The target was a stress-response A/B barrel domain-containing protein from Helotiales: MAGIIRITMFKAPTQSSRDALLKNYEKLSKTAVKNSTPYILSLQAGESQPNDPRTQGYSVVAKTEFKDLEDMKYYEDSCEAHRWFKGEVKNLGVEGVCCVFFEASVVG

The starting antibody Fv, with its heavy (HC) and light (LC) chains each numbered sequentially, was: VH: QVQLVESGGGVVRPGRSLRLSCAASGFTFSDYHMNWVRQAPGKGLEWVARIGDDGSRKYYRDSVKGRFTISRDDSKNTLYLQMNSLRTEDTAVYYCARILIEYSGEFKHDHAMDVWGLGTTVTVSS VL: DIVMTQSPLSLSVTPGEPASISCRSSQSRYISEYNNDVDWYLQKPGHSPQLLIYLDSKRFSGVPDRFSGSGSGTEYTLKISRVEAEDVGVYYCMQSGLRSATFGQGTKLEIK

Co-folded model of the target and the binder:
């Protein structure tokens, strides 16, 4: 039952920046609310595998899932926890961000 | 009283170096991210560099990368800007500025620059 | 990189009349979600800049309520409901991106 899937990838060049991103994602997952209720259906984040040159510098990846586009737009525009998270990213030495979102067309 | 005081400006020839200092008082300096902002004579404001509260996260405008280094010494409540290979276009008043912090519950939010120093003048001329 | 374009660059206002200054960002928040909200600063003649408005519309402590900010997307506006003599100076908008920050060119406000 997939709504909206959002993939965010970070070029985080140092171990301290990658560790901080993952800790901040953990706090985000526990604190993000809409009308005092959790609304993110799932959040998974991790470091990309360190010895794979195909990563092209994207060293931390997160997958977030939402019920619908309204909840994803709330995440982007209104969620205070996510606003905090984005502010912290700017202080972590991140060199680039790639973000895509989609509805699953293929489910295995 | 919250205060920032810059020093270290002067007149130097192109290619030389200067080190600016910014002395902070009246607040817990180690909690704050800090900026350097400059203003050339008769011109607008221009952001130069930012340093995080941990002293390791540093960002620079493109025109100063590799020449300028921002740093801080939290034990002395002092922000620094090391300026190497100075050019005439670096001529400006240099301000240090504190980035405002507000909390919403446990969330720390960094905002605009709420405290500015009086500036120190750097003149680079032959 | 963000380019902030202010309009007008110079403004002459009769005391007691309103003033409006606009600022356009080259990058919408929806195109680059790491761009901050817009801030506004005033630099009075012979002084350091001072914060007026942050988070697009939030008045900094001690700023008179005749100052207001608004905006969305790429367009941001600072309004002064009734200009006073102490409002003379240069107004700057500013926006931060992921690893940089950019001021507008400034708008000089004068009293007629």
């Amino acid at each position: 039952m997939a709504g909206i899937i959002r993939i965010t990838m970070f070029k985080a060049p140092t171990q301290s920046s990658r560790d901080a991103l993952l800790k901040n994602y953990e706090k985000l997952s526990k604190t993000a609310v809409k009308n005092s209720t959790p609304y993110i259906l799932s959040l998974q984040a991790g470091e990309s595998q360190p010895n794979d040159p195909r990563t092209q510098g994207y060293s931390v990846v997160a997958k977030t899932e939402f019920k619908d586009l309204e909840d994803m737009k709330y995440y982007e525009d209104s969620c205070e926890a996510h606003r905090w998270f984005k502010g912290e990213v700017k202080n972590l030495g991140v060199e680039g961000v790639c973000c895509v979102f989609f509805e699953a067309s293929v489910v295995g | 009283q919250v205060q920032l005081v810059e020093s270290g400006g002067g007149v130097v020839r192109p290619g030389r170096s200067l080190r600016l200092s910014c002395a902070a008082s009246g607040f817990t300096f180690s909690d704050y991210h800090m900026n350097w902002v400059r203003q050339a004579p008769g011109k607008g404001l221009e952001w130069v560099a930012r340093i995080g509260d941990d002293g390791s996260r540093k960002y620079y405008r493109d025109s100063v990368k590799g020449r300028f280094t921002i740093s801080r010494d939290d034990s002395k409540n002092t922000l620094y800007l090391q300026m190497n290979s100075l050019r005439t276009e670096d001529t400006a008043v240099y301000y240090c500025a504190r980035i405002l912090i507000e909390y919403s519950g446990e969330f720390k939010h960094d905002h605009a620059m709420d405290v500015w120093g009086l500036g120190t003048t750097v003149t680079v001329s032959s | 990189d963000i380019v902030m374009t202010q309009s007008p660059l110079s403004l002459s206002v009769t005391p007691g009349e309103p003033a409006s200054i606009s600022c356009r960002s080259s990058q919408s928040r929806y195109i680059s979600e790491y761009n901050n909200d817009v801030d506004w600063y005033l630099q009075k003649p012979g002084h350091s800049p001072q914060l007026l408005i942050y988070l697009d519309s939030k008045r900094f402590s001690g700023v008179p309520d005749r100052f207001s900010g608004s905006g969305s997307g790429t367009e941001y506006t600072l309004k002064i409901s009734r200009v006073e003599a102490e409002d003379v100076g240069v107004y700057y908008c500013m926006q931060s991106g992921l690893r940089s920050a950019t001021f507008g060119q400034g708008t000089k406000l004068e009293i007629k």

Every structure and outcome below came from computational prediction, and none was checked by experiment.

## Step 1: HC H109N

The variant with the swap HC H109N, in CDR-H3, was predicted to bind far worse than the starting design. HC His109 had hydrogen-bonded to Glu80 and rested against Arg83 and Trp84, all on a target helix. With asparagine, the complex could not be modelled reliably, so its contacts were unknown. A small amide probably could not cover this helical surface as a ring did. The start remained the reference, meaning the best design so far and the basis of the next step.

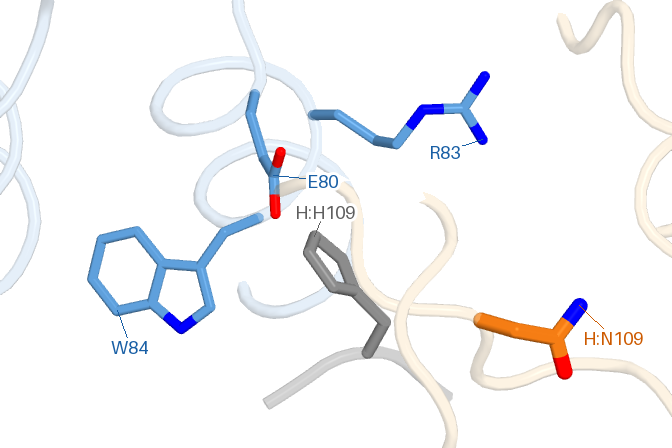
HC H109N laid onto the earlier pose, with the old side chain in gray, the new one in orange, and target Glu80, Arg83 and Trp84 in blue. The close-ups each come from a single predicted structure, whose polar contacts are dashed; a bond that most other predictions lack is treated as absent in the text.

## Step 2: LC L98I

With LC L98I, in CDR-L3, predicted affinity fell. LC Leu98 had lain against target Lys90 and Gly96, whereas the variant gave no trustworthy binding geometry. Isoleucine is as large and about as hydrophobic as leucine but branches closer to the backbone, which suggested that shape mattered here. The swap was dropped.

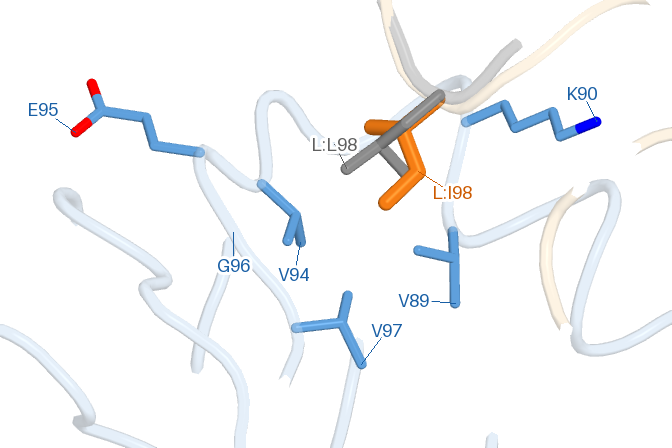
LC L98I beside target Val89, Lys90 and Val94 through Val97.

## Step 3: LC Y34F

LC Y34F removed a hydroxyl from CDR-L1, and the variant was expected to be a much stronger binder. LC Tyr34 had touched target Lys86, Val89 and Val97, with a hydrogen bond from its backbone to Lys90. Phenylalanine settled against Val89 and Lys90. A plausible reading was that these largely nonpolar surroundings suited a bare ring, since burying a hydroxyl without a partner is costly.

Other contacts moved too. LC Glu33 shifted from target Lys86 to Val97, LC Asn35 gained a hydrogen bond to the backbone of target Arg83, and LC Leu98 left target Lys90. HC Arg57 replaced HC Tyr59 in bonding to the backbone of target Leu92. This variant became the reference.

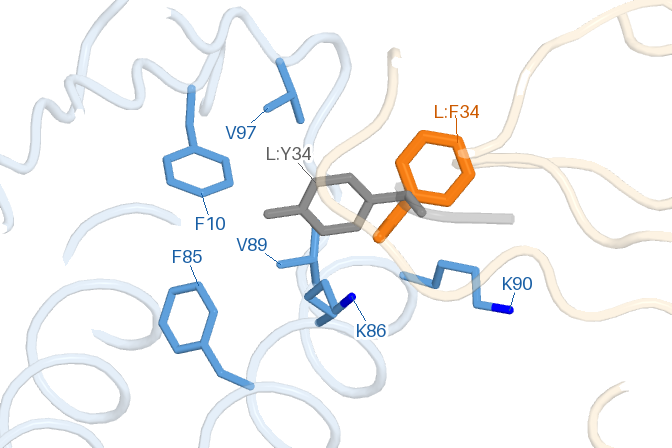
LC Y34F among target Phe10, Phe85, Lys86, Val89, Lys90 and Val97.

## Step 4: LC N35V

The neighboring swap, LC N35V, was predicted to be harmful. LC Asn35 had lain along target Arg83, Lys86 and Gly87, bonding through its side chain to the Arg83 backbone and through its own backbone to Lys86 and Lys90. Valine made no lasting contact with the target, although LC Phe34 picked up contacts nearby. Valine cannot form side-chain hydrogen bonds, and its branching may also have disfavored the local loop shape. The reference stayed as it was.

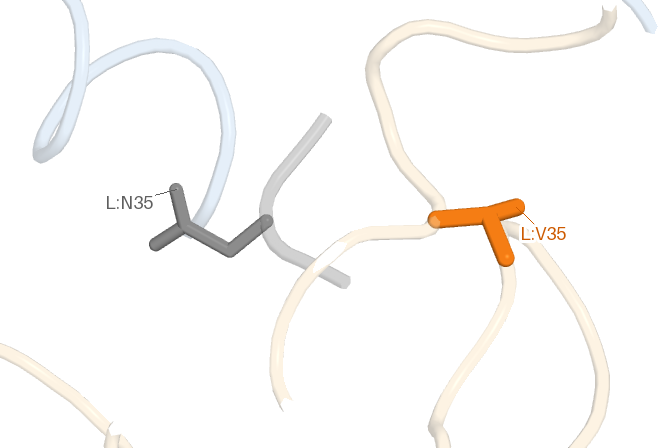
LC N35V with the old binder laid onto the new pose and no target residue near enough to draw.

## Step 5: HC G52K and H111Y

With HC G52K in CDR-H2 and HC H111Y in CDR-H3, predicted affinity rose. HC Gly52 had made no stable contact, while the long lysine side chain reached target Asn91. Neither histidine nor tyrosine at HC position 111 engaged the target consistently. The added packing on Asn91 was a plausible explanation, but an indirect effect of the tyrosine on its loop could not be excluded. Both swaps entered the reference.

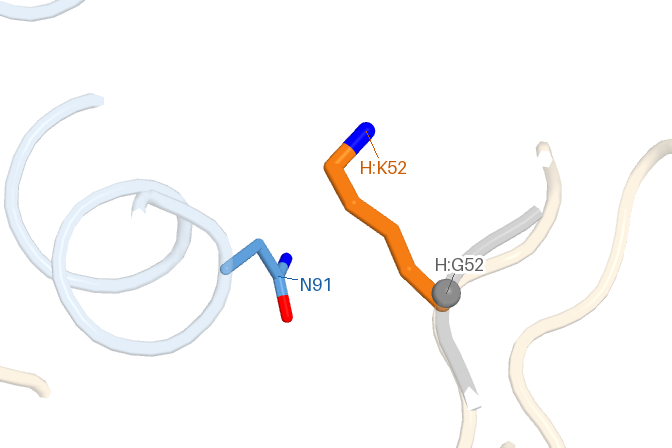
HC G52K next to target Asn91.

## Step 6: HC H33R and LC L98D

Combining HC H33R in CDR-H1 with LC L98D gave what was expected to be a far weaker binder. HC His33 had touched and hydrogen-bonded to target Asn91, and LC Leu98 had covered the target from Val94 to Val97. The variant could not be placed with confidence. Arginine may have crowded Asn91, and aspartate may have put a charge where nonpolar packing was needed, close to the target's acidic Glu95. The two effects could not be separated, and neither swap was kept.

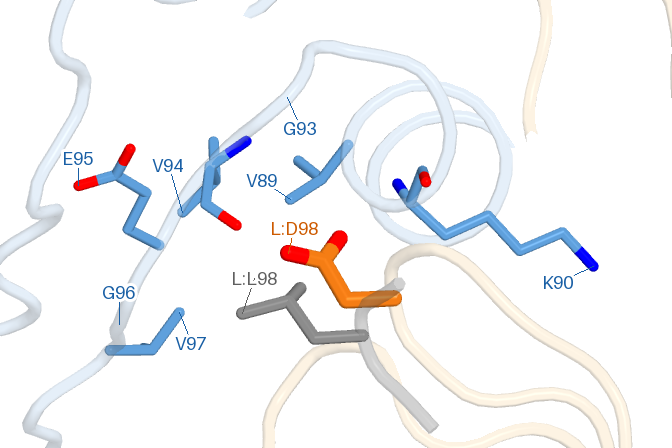
LC L98D with target Val89, Lys90 and Gly93 through Val97.

## Step 7: HC Y59H, LC E33S and LC N35S

The variant carrying HC Y59H, LC E33S and LC N35S was predicted to bind worse. In CDR-H2, HC Tyr59 had hydrogen-bonded to the target backbone at Lys90 and Gly93, and the shorter histidine kept only the Lys90 bond. LC Glu33 had formed a salt bridge with target Arg6 and packed against the strand residues Thr8, Val97 and Cys99, a surface that serine only grazed. LC Ser35 merely brushed target Lys86.

LC Tyr30 gained contacts with target Glu76 and Asp77, but these apparently did not make up for the shortened side chains. The reference was retained.

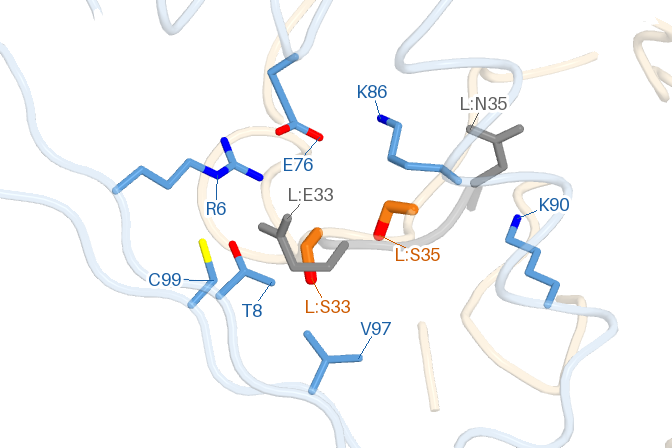
LC E33S and LC N35S with target Arg6, Thr8, Glu76, Lys86, Lys90, Val97 and Cys99.

## Step 8: HC R57V, HC H109F and LC R99Q

Together, HC R57V, HC H109F and LC R99Q were predicted to be helpful. HC Arg57 had hydrogen-bonded to target Ser16, Ser17 and the Leu92 backbone; valine gave these up but stayed against the hydrophobic Leu92. HC Phe109 lost the histidine's bond to target Glu80 and packed across Glu80, Arg83 and Trp84. LC Gln99 kept the arginine's contact with target Glu95 and added hydrogen bonds to the backbone of Gly93 and Val94. Elsewhere, the salt bridge between LC Asp37 and target Arg83 disappeared.

No single swap could take the credit. Read alongside step 1, however, the result suggested that HC position 109 needed a ring more than a hydrogen bond. All three swaps were carried into the reference.

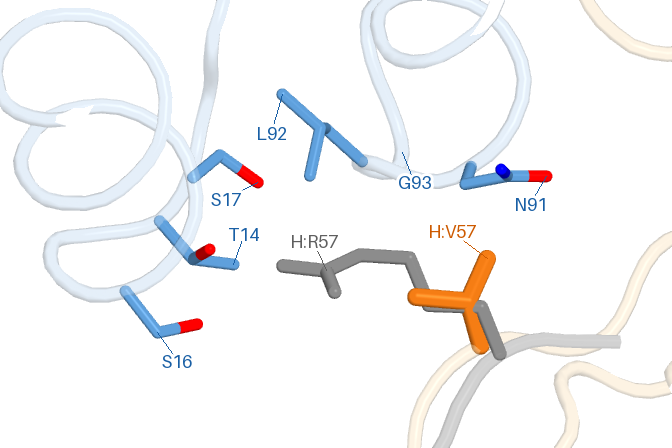
HC R57V near target Ser16, Ser17, Asn91, Leu92 and Gly93.

## Step 9: HC S104T, LC G97D and LC L98R

With HC S104T, LC G97D and LC L98R, predicted affinity fell sharply. HC Ser104 had hydrogen-bonded to target Glu80, LC Gly97 had lightly touched target Lys90, and LC Leu98 had rested on target Val94, Glu95 and Gly96. No dependable model of the new complex emerged. Larger, charged side chains may have fitted poorly where CDR-L3 approached the target. That reading agreed with steps 2 and 6, though the threonine could also have contributed. The set was discarded.

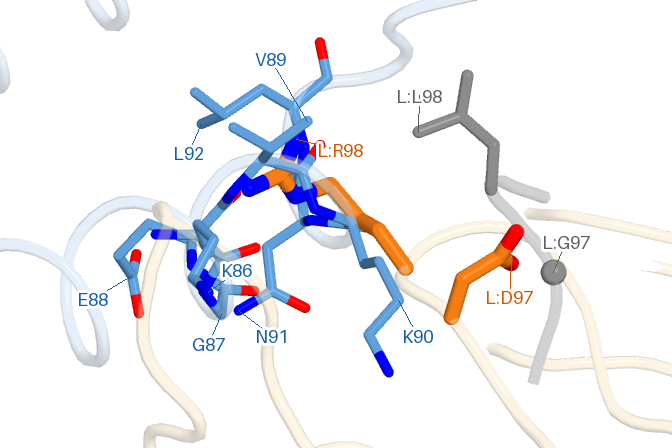
LC L98R and LC G97D laid onto the earlier pose, with target Lys86 through Leu92.

## Step 10: HC S104K, HC E106G and LC N35G

The swaps HC S104K, HC E106G and LC N35G left predicted affinity about the same. HC Lys104 replaced the serine's hydrogen bond to target Glu80 with a salt bridge. HC Gly106 kept the bond to target Lys27, which used the binder's backbone and so needed no side chain.

LC Gly35 retained only its backbone bond to target Lys90, while LC Phe34 left Lys90 and gained target Phe10, Lys86 and Val97. Gains may have balanced losses, and the missing asparagine contacts were perhaps not the whole explanation for step 4. The reference did not change.

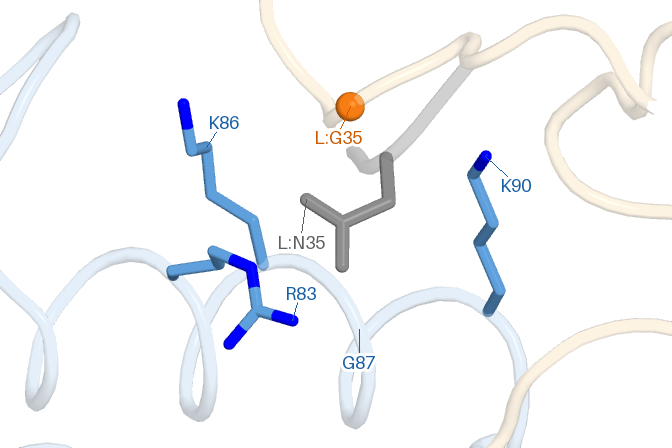
LC N35G with target Arg83, Lys86, Gly87 and Lys90.

## Step 11: HC V57R, HC K108P and LC F34Y

A variant with HC V57R, HC K108P and LC F34Y was predicted to bind much worse. HC Val57 had contacted target Leu92, HC Lys108 had skimmed target Trp84 and Glu88, and LC Phe34 had sat against target Val89 and Lys90. The new arrangement was too uncertain to read. Restoring the tyrosine undid the favorable swap of step 3 and was a likely cause, but proline could also have distorted CDR-H3, and the arginine's share was unknown. None was adopted.

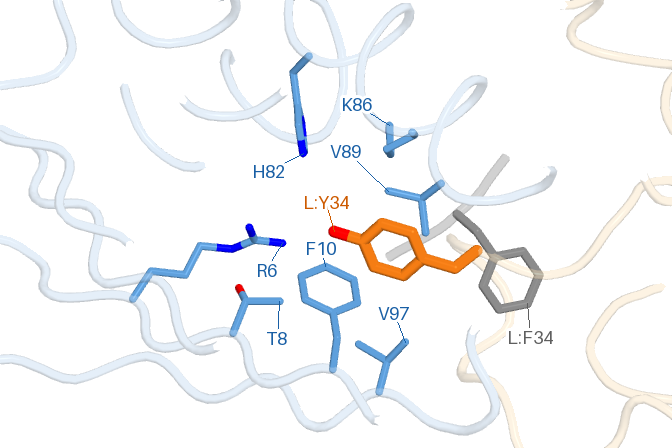
LC F34Y among target Arg6, Thr8, Phe10, His82, Lys86, Val89 and Val97.

## Step 12: HC Y59I, LC F34S and LC S96G

HC Y59I, LC F34S and LC S96G were jointly predicted to be very harmful. All three original residues had packed against target Lys90. HC Tyr59 had also bonded to the target backbone at Lys90 and Gly93, and LC Phe34 had covered target Val89. None of the replacements held a steady contact. The binder shifted on the target, and LC Glu33 lost its hold on target Arg6, Val97 and Cys99. Stripping the side chains around Lys90 probably removed a shared anchor, and the reference stood.

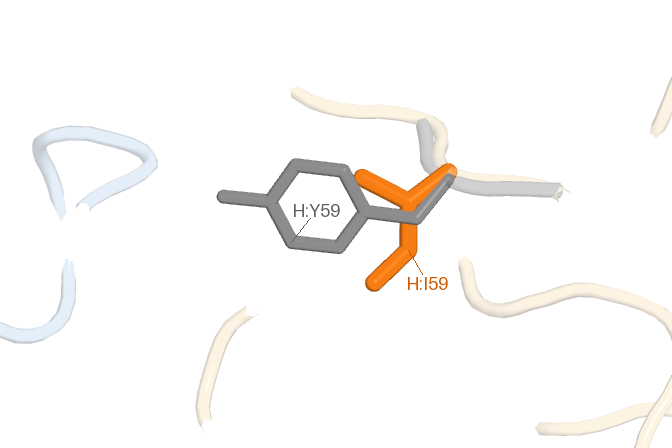
HC Y59I with the old binder laid onto the new pose and no target residue within drawing distance.

## Step 13: HC E106Q and LC N35Y

The pair HC E106Q and LC N35Y was predicted to be harmless, with no clear gain. HC Gln106 kept the backbone bond to target Lys27 and also leaned against that residue. LC Tyr35 lost the asparagine's network and scarcely reached target Lys90. As in step 10, LC Phe34 gained target Lys86 and Val97, while LC Glu33 lost some packing. Both swapped positions seemed to tolerate quite different side chains, at least in these combinations. The reference was kept.

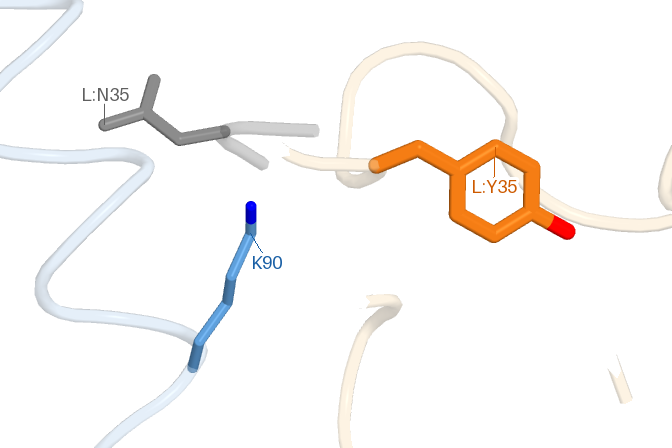
LC N35Y near target Lys90, with the old binder laid onto the new pose.

## Step 14: HC R50L

HC R50L, in CDR-H2, was expected to make a weaker binder. HC Arg50 had hydrogen-bonded to target Asn91, whereas leucine found no stable partner. HC Tyr59 also lost its packing on target Lys90, and LC Asn35 lost contacts with target Arg83 and Lys86. The position probably needed a long hydrogen-bond donor to reach Asn91. The swap was left out.

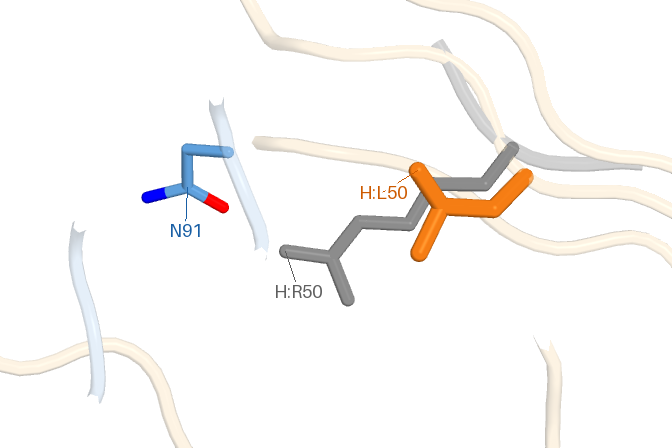
HC R50L shown with target Asn91.

## What the predictions favored

The best design overall was the reference from step 8, which was predicted to bind far better than the start and had a confidently modelled interface. It carried HC G52K, R57V, H109F and H111Y, together with LC Y34F and R99Q.

Its sequence was: VH: QVQLVESGGGVVRPGRSLRLSCAASGFTFSDYHMNWVRQAPGKGLEWVARIKDDGSVKYYRDSVKGRFTISRDDSKNTLYLQMNSLRTEDTAVYYCARILIEYSGEFKFDYAMDVWGLGTTVTVSS VL: DIVMTQSPLSLSVTPGEPASISCRSSQSRYISEFNNDVDWYLQKPGHSPQLLIYLDSKRFSGVPDRFSGSGSGTEYTLKISRVEAEDVGVYYCMQSGLQSATFGQGTKLEIK

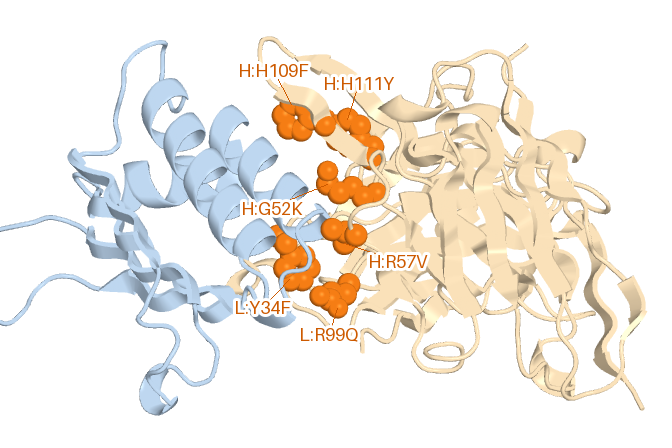
The whole final complex, with the target in pale blue, the binder in pale orange and the side chains that differed from the start as orange spheres.

The predictions favored aromatic rings along the target helix from Glu80 to Asn91. The clearest case was LC Phe34 against Val89 and Lys90, where phenylalanine was strongly preferred to tyrosine. HC Phe109 and the unvaried HC Phe107 covered the region around target Glu80 and Trp84.

At the end of that helix, the preference turned polar. Target Asn91 took hydrogen bonds from HC His33, Arg50 and Asp110, with HC Lys52 alongside. HC Tyr59 and LC Gln99 bonded to the nearby target backbone, while HC Val57 and LC Leu98 supplied nonpolar packing on target Leu92 and Val94 through Gly96. An acidic LC Glu33 complemented target Arg6.

The predictions argued against a small amide at HC position 109, leucine at HC position 50, valine at LC position 35 and even the mild change to isoleucine at LC position 98. Evidence from combined swaps also disfavored charges at LC positions 97 and 98 and smaller side chains around target Lys90. There appeared to be more freedom at HC positions 104 and 106, and for glycine or tyrosine at LC position 35.